Scientist: The target is an outer membrane protein beta-barrel family protein from Aquimarina.

Target sequence: MHAQQERPTDSLGPRVTTSGAKYTDDSSHDFNANFEVNYRVNSNLFFQIRGYRDKNASQDLFGGSFFAKKYVTKRFYMYSGLSAEFMGGVFPDESISVKLSQFNMANGMGYDLNKNFTIEVENLINVKQNFGGFSNQNDFSVRGKFKF

Starting minibinder: SMSKKEKIGMELFIFFIKYLKTNPKAQKVKELFNRGDYVEGYKEAIEIIDEFAEFLKELLKENPDDEELKELYEDLLVMRKVFVAIYKSLANQ

Here is the predicted structure of the unmutated complex.
Amino acid sequence: MHAQQERPTDSLGPRVTTSGAKYTDDSSHDFNANFEVNYRVNSNLFFQIRGYRDKNASQDLFGGSFFAKKYVTKRFYMYSGLSAEFMGGVFPDESISVKLSQFNMANGMGYDLNKNFTIEVENLINVKQNFGGFSNQNDFSVRGKFKF
Amino acid sequence: SMSKKEKIGMELFIFFIKYLKTNPKAQKVKELFNRGDYVEGYKEAIEIIDEFAEFLKELLKENPDDEELKELYEDLLVMRKVFVAIYKSLANQ
């Protein structure tokens, strides 16, 4: 038997966690999915990747976000980062194409009511928009989030 | 028996989401942020936080031993401090 090295280990739980998410603003679509990956930097700071796909008869949108997320208290957090949305399409000579539709800065905050339910508010600030449509410089939203 | 805390937590989640989506004060804040009027937006948001704080104080009177409700109230006061700091920073530009 050997004495195990007494290294500081992550008593805070796993370094990387993943979850699915469903939002109160999710609409009926042919397909809608949301996910989150969190990398724990320390006890109150995370890097987070979010991804989504939202497809209906008219369009196939998908995107990702990269955030720094910091808990100010045990349950209240703030986050900032970048968000990109892409539009899928099919060229006559290819099966699938992907083009950047929007590029945004994002900042927001959330409150974890329990392990599954979170309230978030988020402000998106459009940095670049392609492919028609009127660009709003800001888009403030409120969502209930169910994580699973 | 069914946890009283679980019922209160669900009711608060529903209440906060409904308030933020439908209440005219919350809609005013959304409109201010959407047009980039962040100074006035944060000012109005602080007033909403104050209303939530008064509501939670009344709930705590009815539930003085609810530690999660107390934590929520204390976190709301922290959120208020953050909003005040942001408001002051923006108003000084």

Colleague: All structures and effects here come from computation, and none from experiment.

Scientist: What does Tyr38Arg do? The binder's tyrosine, on helix 3, hydrogen-bonds to the target's Asn123 and Asn138.

Colleague: Predicted affinity decreases relative to the starting design. Arginine finds no lasting partner, so both bonds disappear. The rigid ring probably holds its hydroxyl near the two amides in a way that a flexible, charged chain cannot copy.

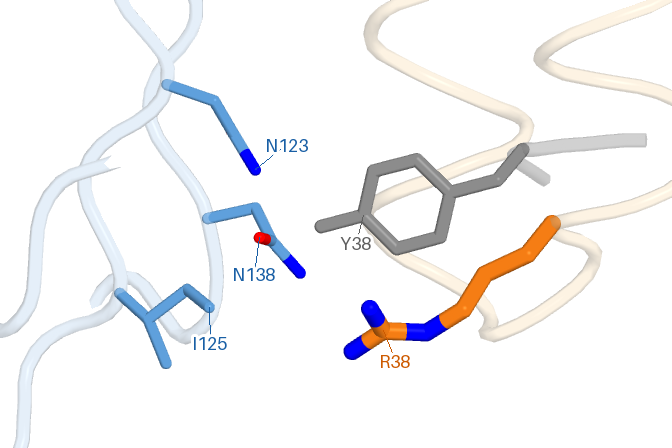
Tyr38Arg, with the old side chain gray, the new one orange, and the target's Asn123, Ile125 and Asn138 blue. Each close-up shows one of several predicted models, with close polar atoms joined by dashes; the text goes by what most predictions agree on, which may be fewer bonds.

Scientist: What about Phe13Tyr+Leu20Phe+Lys21Ser+Leu72Ile? On binder helix 1, Phe13 nestles among the target's Leu113, Phe117, Thr118, Ile119 and Gly144. The binder's Leu20 touches target Val142, whose backbone hydrogen-bonds to Lys21. On helix 4, Leu72 meets target Tyr111.

Colleague: Predicted affinity is essentially unchanged, and the starting design stays. Tyr13 keeps much of the packing and hydrogen-bonds to target Thr24, Ile72 still meets Tyr111, and positions 20 and 21 lose contact. Gains and losses may cancel.

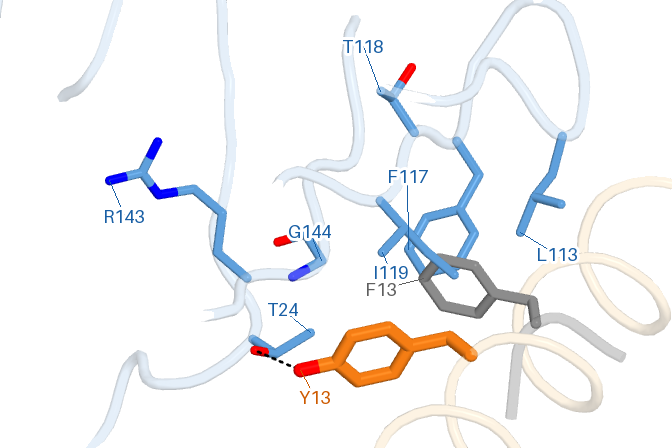
Phe13Tyr among the target's Thr24, Leu113, Phe117 and Ile119.

Scientist: And Phe13Leu alone, replacing the ring in that largely hydrophobic patch?

Colleague: It is a poorer predicted binder. The binder shifts, and Leu13 lies against the target's Ile119, Val142 and Arg143, away from Leu113 and Phe117. Leucine is probably too small to span the patch as a ring does.

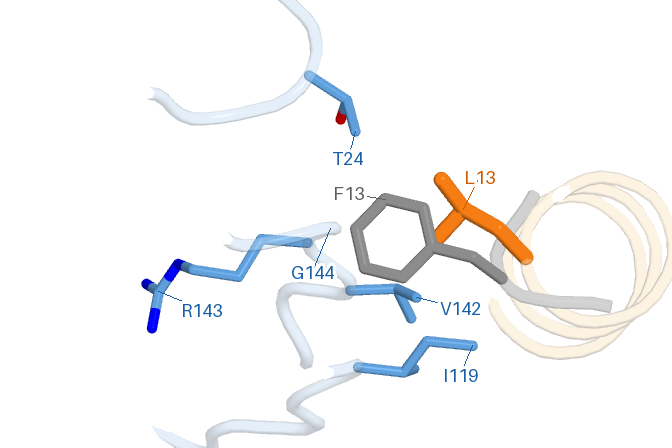
Phe13Leu near the target's Ile119, Val142 and Arg143, with the old binder overlaid on the new pose.

Scientist: Met10, also on helix 1, rests against the target's Phe117. How does Met10Leu fare?

Colleague: It comes out about level in the prediction and is not kept. Leucine touches the same ring, suggesting that either hydrophobic side chain serves.

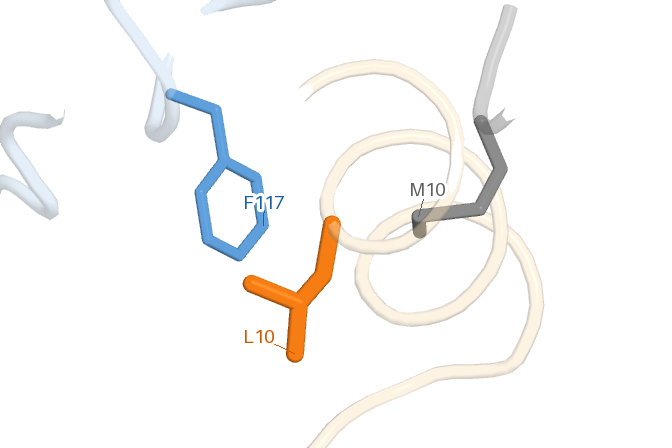
Met10Leu beside the target's Phe117.

Scientist: On helix 4, Val82 contacts the target's Met78. What happens with Val82Lys?

Colleague: Predicted affinity decreases sharply. The binder can no longer be placed reliably, so the new contacts are unknown. Putting a long, charged side chain against a nonpolar surface is plausibly costly.

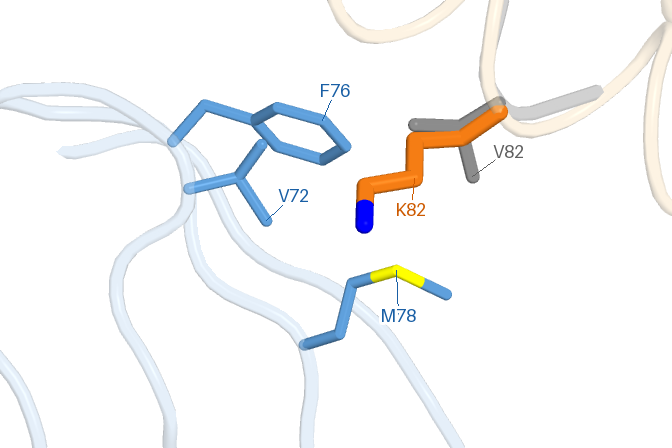
Val82Lys overlaid on the earlier pose, near the target's Val72, Phe76 and Met78.

Scientist: What about Lys21Gln, at the residue that hydrogen-bonds to the backbone of target Val142?

Colleague: Predicted binding is much the same, so lysine stays. Glutamine makes the same backbone bond and also leans on Val142. The ability to donate a hydrogen bond seems to matter more here than charge.

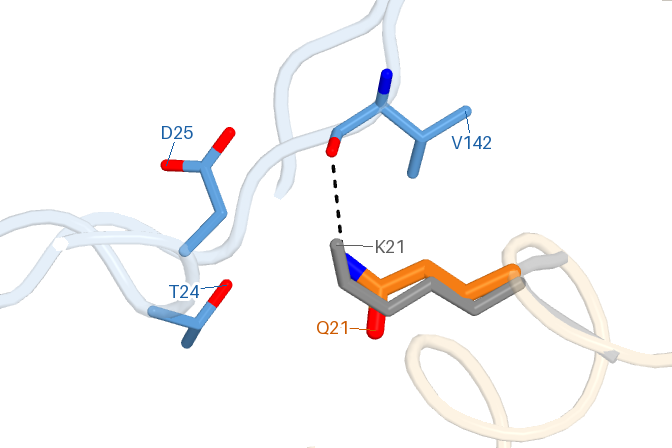
Lys21Gln with the target's Thr24, Asp25 and Val142.

Scientist: Consider Phe13Leu+Asn34His+Tyr38Ile+Phe83Ile. Besides the ring in the hydrophobic patch and the tyrosine bonded to the asparagines, this changes helix 2's Asn34, which hydrogen-bonds to the backbone of target Phe140, and helix 4's Phe83, which touches target Met109.

Colleague: This design comes out far behind in the prediction. Leu13 contacts the target's Thr24, Ile119 and Gly144, His34 only grazes target Asn138, and neither isoleucine holds a contact. Losses at several sites probably add up, though their shares cannot be separated.

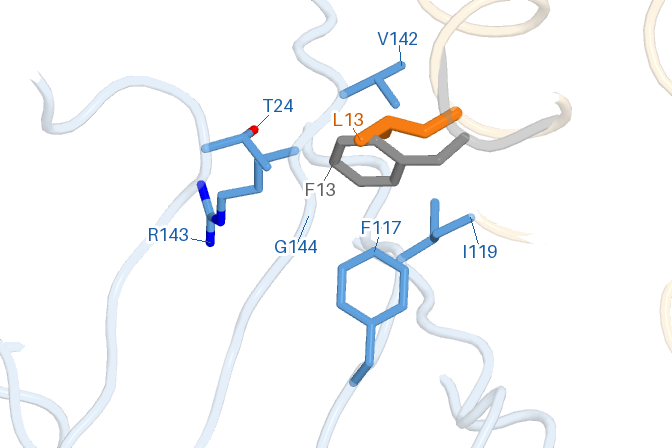
Phe13Leu in the combined design, near the target's Thr24, Ile119 and Gly144.

Scientist: How about Phe13Gln+Phe33Lys+Tyr38Trp+Asp75Glu? Positions 13 and 38 change again. Phe33, on helix 2, lies against target Phe140, and Asp75, on helix 4, hydrogen-bonds to the target's Thr73 and Tyr111.

Colleague: It is predicted to bind more weakly. The binder docks differently, with Gln13 on target Phe146, Trp38 on target Phe140 and Lys33 unengaged. Glu75 bonds to Tyr111 and forms a salt bridge with target Arg75. Replacing two hydrophobic rings with polar groups may undermine the original arrangement.

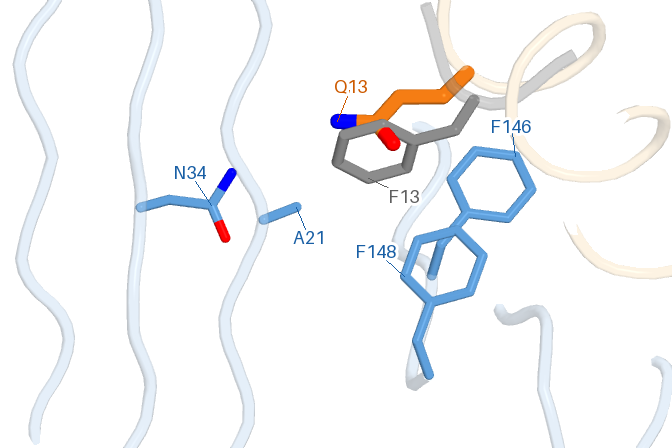
Phe13Gln near the target's Phe146 and Phe148, with the old binder overlaid on the new pose.

Scientist: Returning to the lysine bonded to target Val142, what does Lys21Ala do?

Colleague: It is predicted to impair binding. Alanine makes no lasting contact, and the binder's Tyr38 also loses its bond to target Asn123. Together with the glutamine result, this suggests the backbone bond is useful. Serine lost it without a net cost, but accompanying substitutions may have compensated.

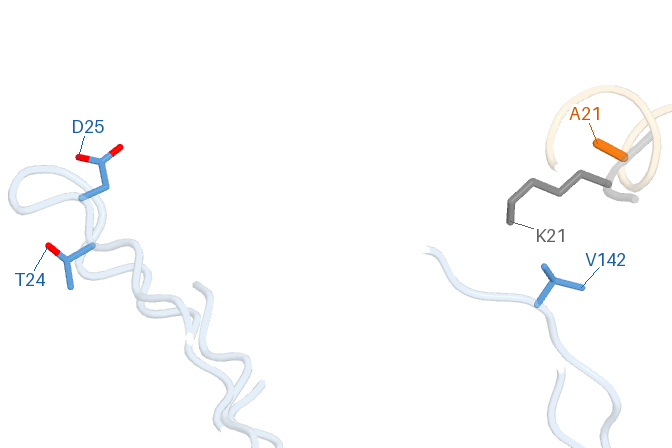
Lys21Ala with the target's Thr24, Asp25 and Val142.

Scientist: Met79, on helix 4, sits against the target's Phe76. What comes of Met79Leu?

Colleague: The design is a much poorer predicted binder. Leucine still touches Phe76, but elsewhere the binder's Asn34, Tyr38 and Glu68 lose polar links to the target's Phe140, Asn123 and Arg75, respectively. Its shape may alter how the binder sits, although the local contact does not explain so large an effect.

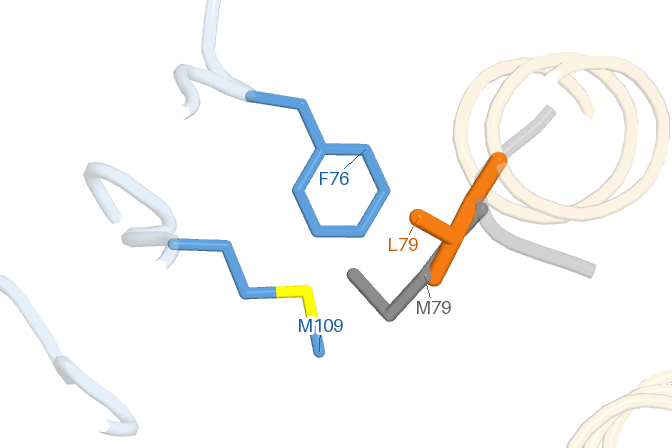
Met79Leu beside the target's Phe76 and Met109.

Scientist: And Glu71Pro? That helix 4 glutamate lies along target Arg75 and forms a salt bridge with it.

Colleague: There is a large decrease in predicted affinity, and no dependable docking emerges. Proline removes the charge and lacks the backbone hydrogen that helices use for bonding, so it may also distort helix 4.

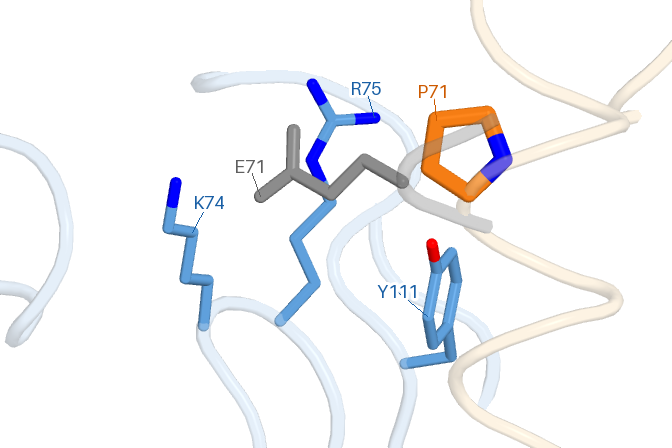
Glu71Pro near the target's Lys74, Arg75 and Tyr111.

Scientist: One turn earlier, Glu68 also pairs with target Arg75. What about Glu68Pro?

Colleague: It is predicted to bind far more weakly. Pro68 holds no target contact, and helix 1 loses some packing against the target's Leu113 and Ile119. The likely cost is giving up the Arg75 contact with nothing in its place, perhaps along with backbone strain.

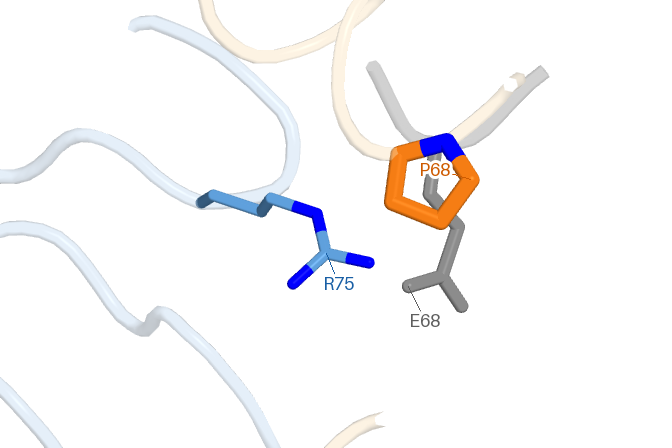
Glu68Pro beside the target's Arg75.

Scientist: What happens with Phe16Trp+Arg35Met+Glu71Asn+Leu72Phe? Phe16, on helix 1, touches target Ile119, and Arg35, on helix 2, brushes target Asn138. Glu71 and Leu72 engage the target's Arg75 and Tyr111, respectively.

Colleague: In the prediction it comes out far behind the starting design, still the best design so far. Its placement is too uncertain for contacts to be read. Larger rings might crowd the interface, and asparagine cannot form a salt bridge, but no single substitution can be blamed.

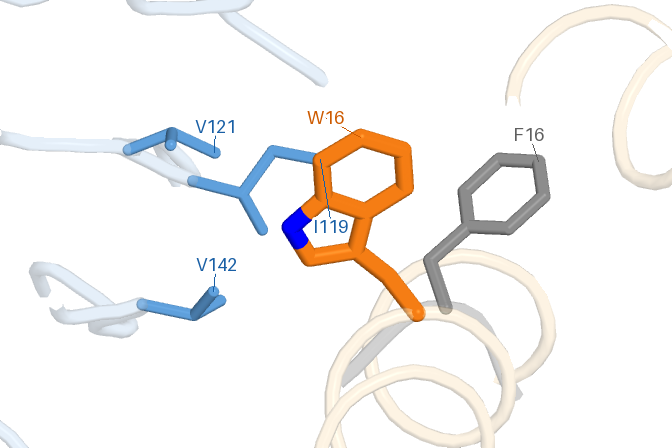
Phe16Trp near the target's Ile119, Val121 and Val142.

Scientist: How does Glu68Phe fare, putting a ring where the glutamate pairs with target Arg75?

Colleague: Predicted affinity increases, and this becomes the best design so far. Phe68 packs against Arg75. An aromatic face can suit both arginine's flat, charged end and its hydrocarbon stem, which may more than repay the loss of a salt bridge.

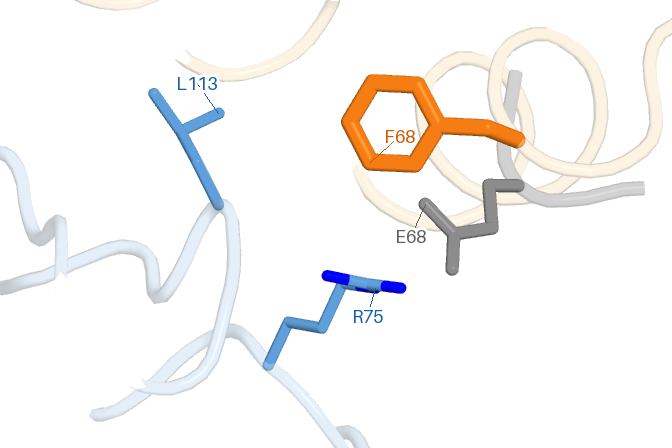
Glu68Phe with the target's Arg75 and Leu113.

Scientist: From that design, what does Glu6Thr+Met10Ile+Phe68Gln+Met79Trp do? Glu6, on helix 1, just reaches target Asn114, and the others contact the target's Phe117, Arg75 and Phe76, respectively.

Colleague: The combination is predicted to impair binding severely, and it yields no trustworthy complex. Tryptophan may be too bulky beside Phe76, and the helpful ring at 68 is gone, but these effects are not isolated.

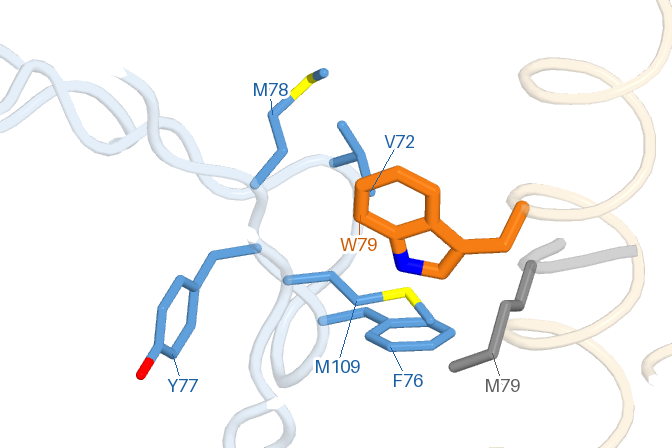
Met79Trp near the target's Phe76, Met78 and Met109.

Scientist: What about Met79Arg alone, at that same contact with target Phe76?

Colleague: Predicted affinity decreases steeply, with no well-defined position for the binder. As with lysine at 82, a charged group probably suits this nonpolar part of the target poorly.

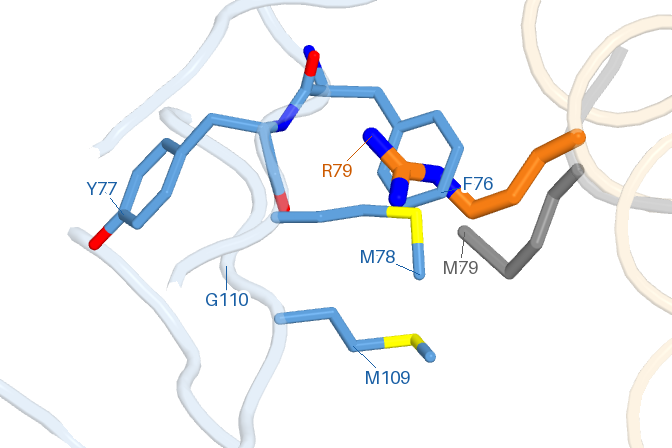
Met79Arg overlaid on the earlier pose, near the target's Phe76, Met78 and Met109.

Scientist: And Met79Ile, again replacing the methionine against target Phe76?

Colleague: It comes out ahead in the prediction, so Ile79 is carried forward with Phe68. Isoleucine keeps the Phe76 contact. So did leucine, which fared much worse, albeit with Glu68 present, so this contact does not explain the difference. Branching closer to the backbone may simply fit better.

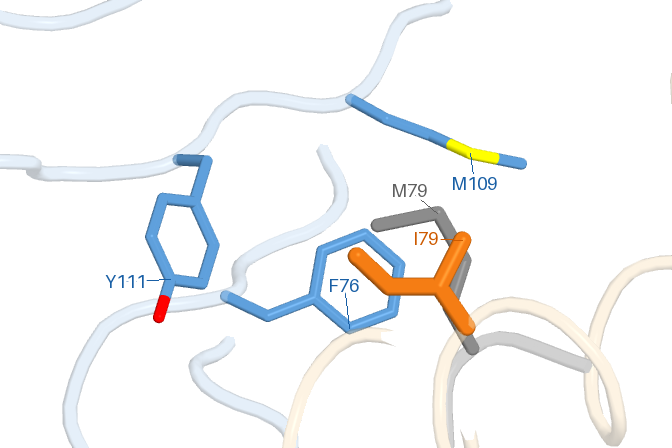
Met79Ile with the target's Phe76, Met109 and Tyr111.

Scientist: What comes of Phe16Met+Ile17Met+Ile48Val+Phe83Val? On helix 1, Phe16 touches target Ile119, and Ile17 touches the target's Ile119, Arg143 and Gly144. Ile48, on helix 3, has no regular target partner, and Phe83 meets target Met109.

Colleague: This design is predicted to bind more tightly, and all four substitutions are kept. Both methionines retain the old contacts, with Met16 adding target Leu113 and Met17 adding target Val142. Val48 stays out of contact, and Val83 only skims Met109. Elsewhere, binder Val29 gains target Phe140, and Lys21 regains its backbone bond to Val142. Flexible methionines may follow the strand surface more closely, but the credit belongs to the group.

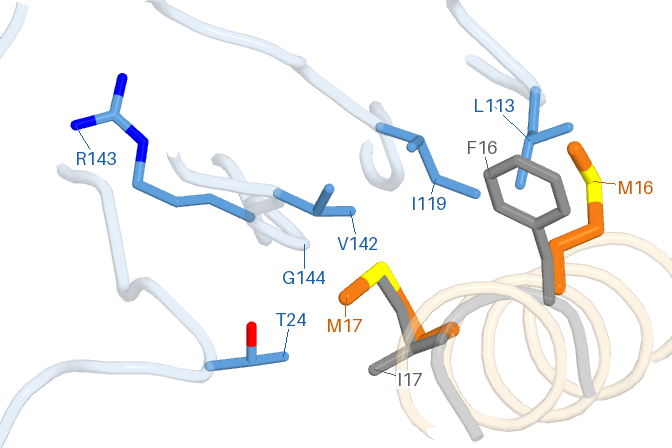
Ile17Met and Phe16Met near the target's Leu113, Ile119, Val142 and Arg143.

Scientist: Which design is best overall?

Colleague: The one carrying Phe16Met+Ile17Met+Ile48Val+Glu68Phe+Met79Ile+Phe83Val. It is a far better predicted binder than the starting design, and its interface is modelled with confidence.

Its sequence is: SMSKKEKIGMELFIFMMKYLKTNPKAQKVKELFNRGDYVEGYKEAIEVIDEFAEFLKELLKENPDDEFLKELYEDLLVIRKVVVAIYKSLANQ

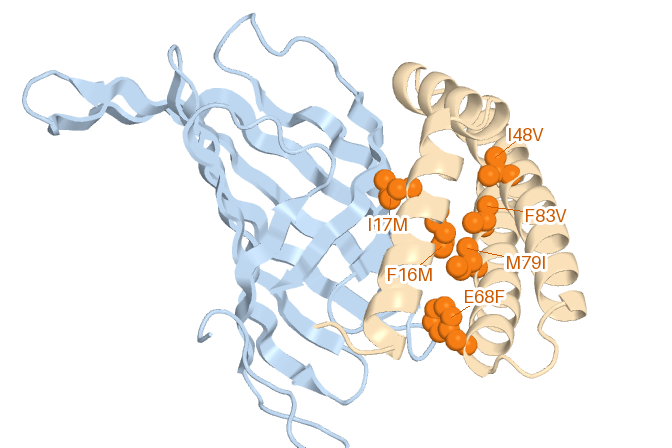
The whole final complex, with the target pale blue, the binder pale orange, and side chains that differ from the start as orange spheres.

Scientist: So what does this target want from a binder?

Colleague: The predictions favor broad hydrophobic coverage of its strands, supported by well-placed hydrogen bonds. On binder helix 1, that means an aromatic ring at 13 over the target's Phe117 and Ile119, methionine or leucine at 10, and nonpolar chains at 16, 17 and 20, with the best design using methionine at 16 and 17. Position 21 does well with a long donor, lysine or glutamine, that reaches the backbone of target Val142. The binder's Phe33 and Asn34 engage target Phe140, while Tyr38 bonds to the target's Asn123 and Asn138.

On helix 4, the predictions favor phenylalanine at 68 and glutamate at 71 around target Arg75, with Leu72 and Asp75 retained against target Tyr111. Isoleucine at 79 and valine at 82 suit the target's Phe76 and Met78. They disfavor proline at 68 or 71, positive charge at 38, 79 or 82, and trimming 13 to leucine or 21 to alanine. At 79, hydrophobicity alone is not enough, since leucine is predicted to impair binding while its isomer isoleucine is predicted to improve it.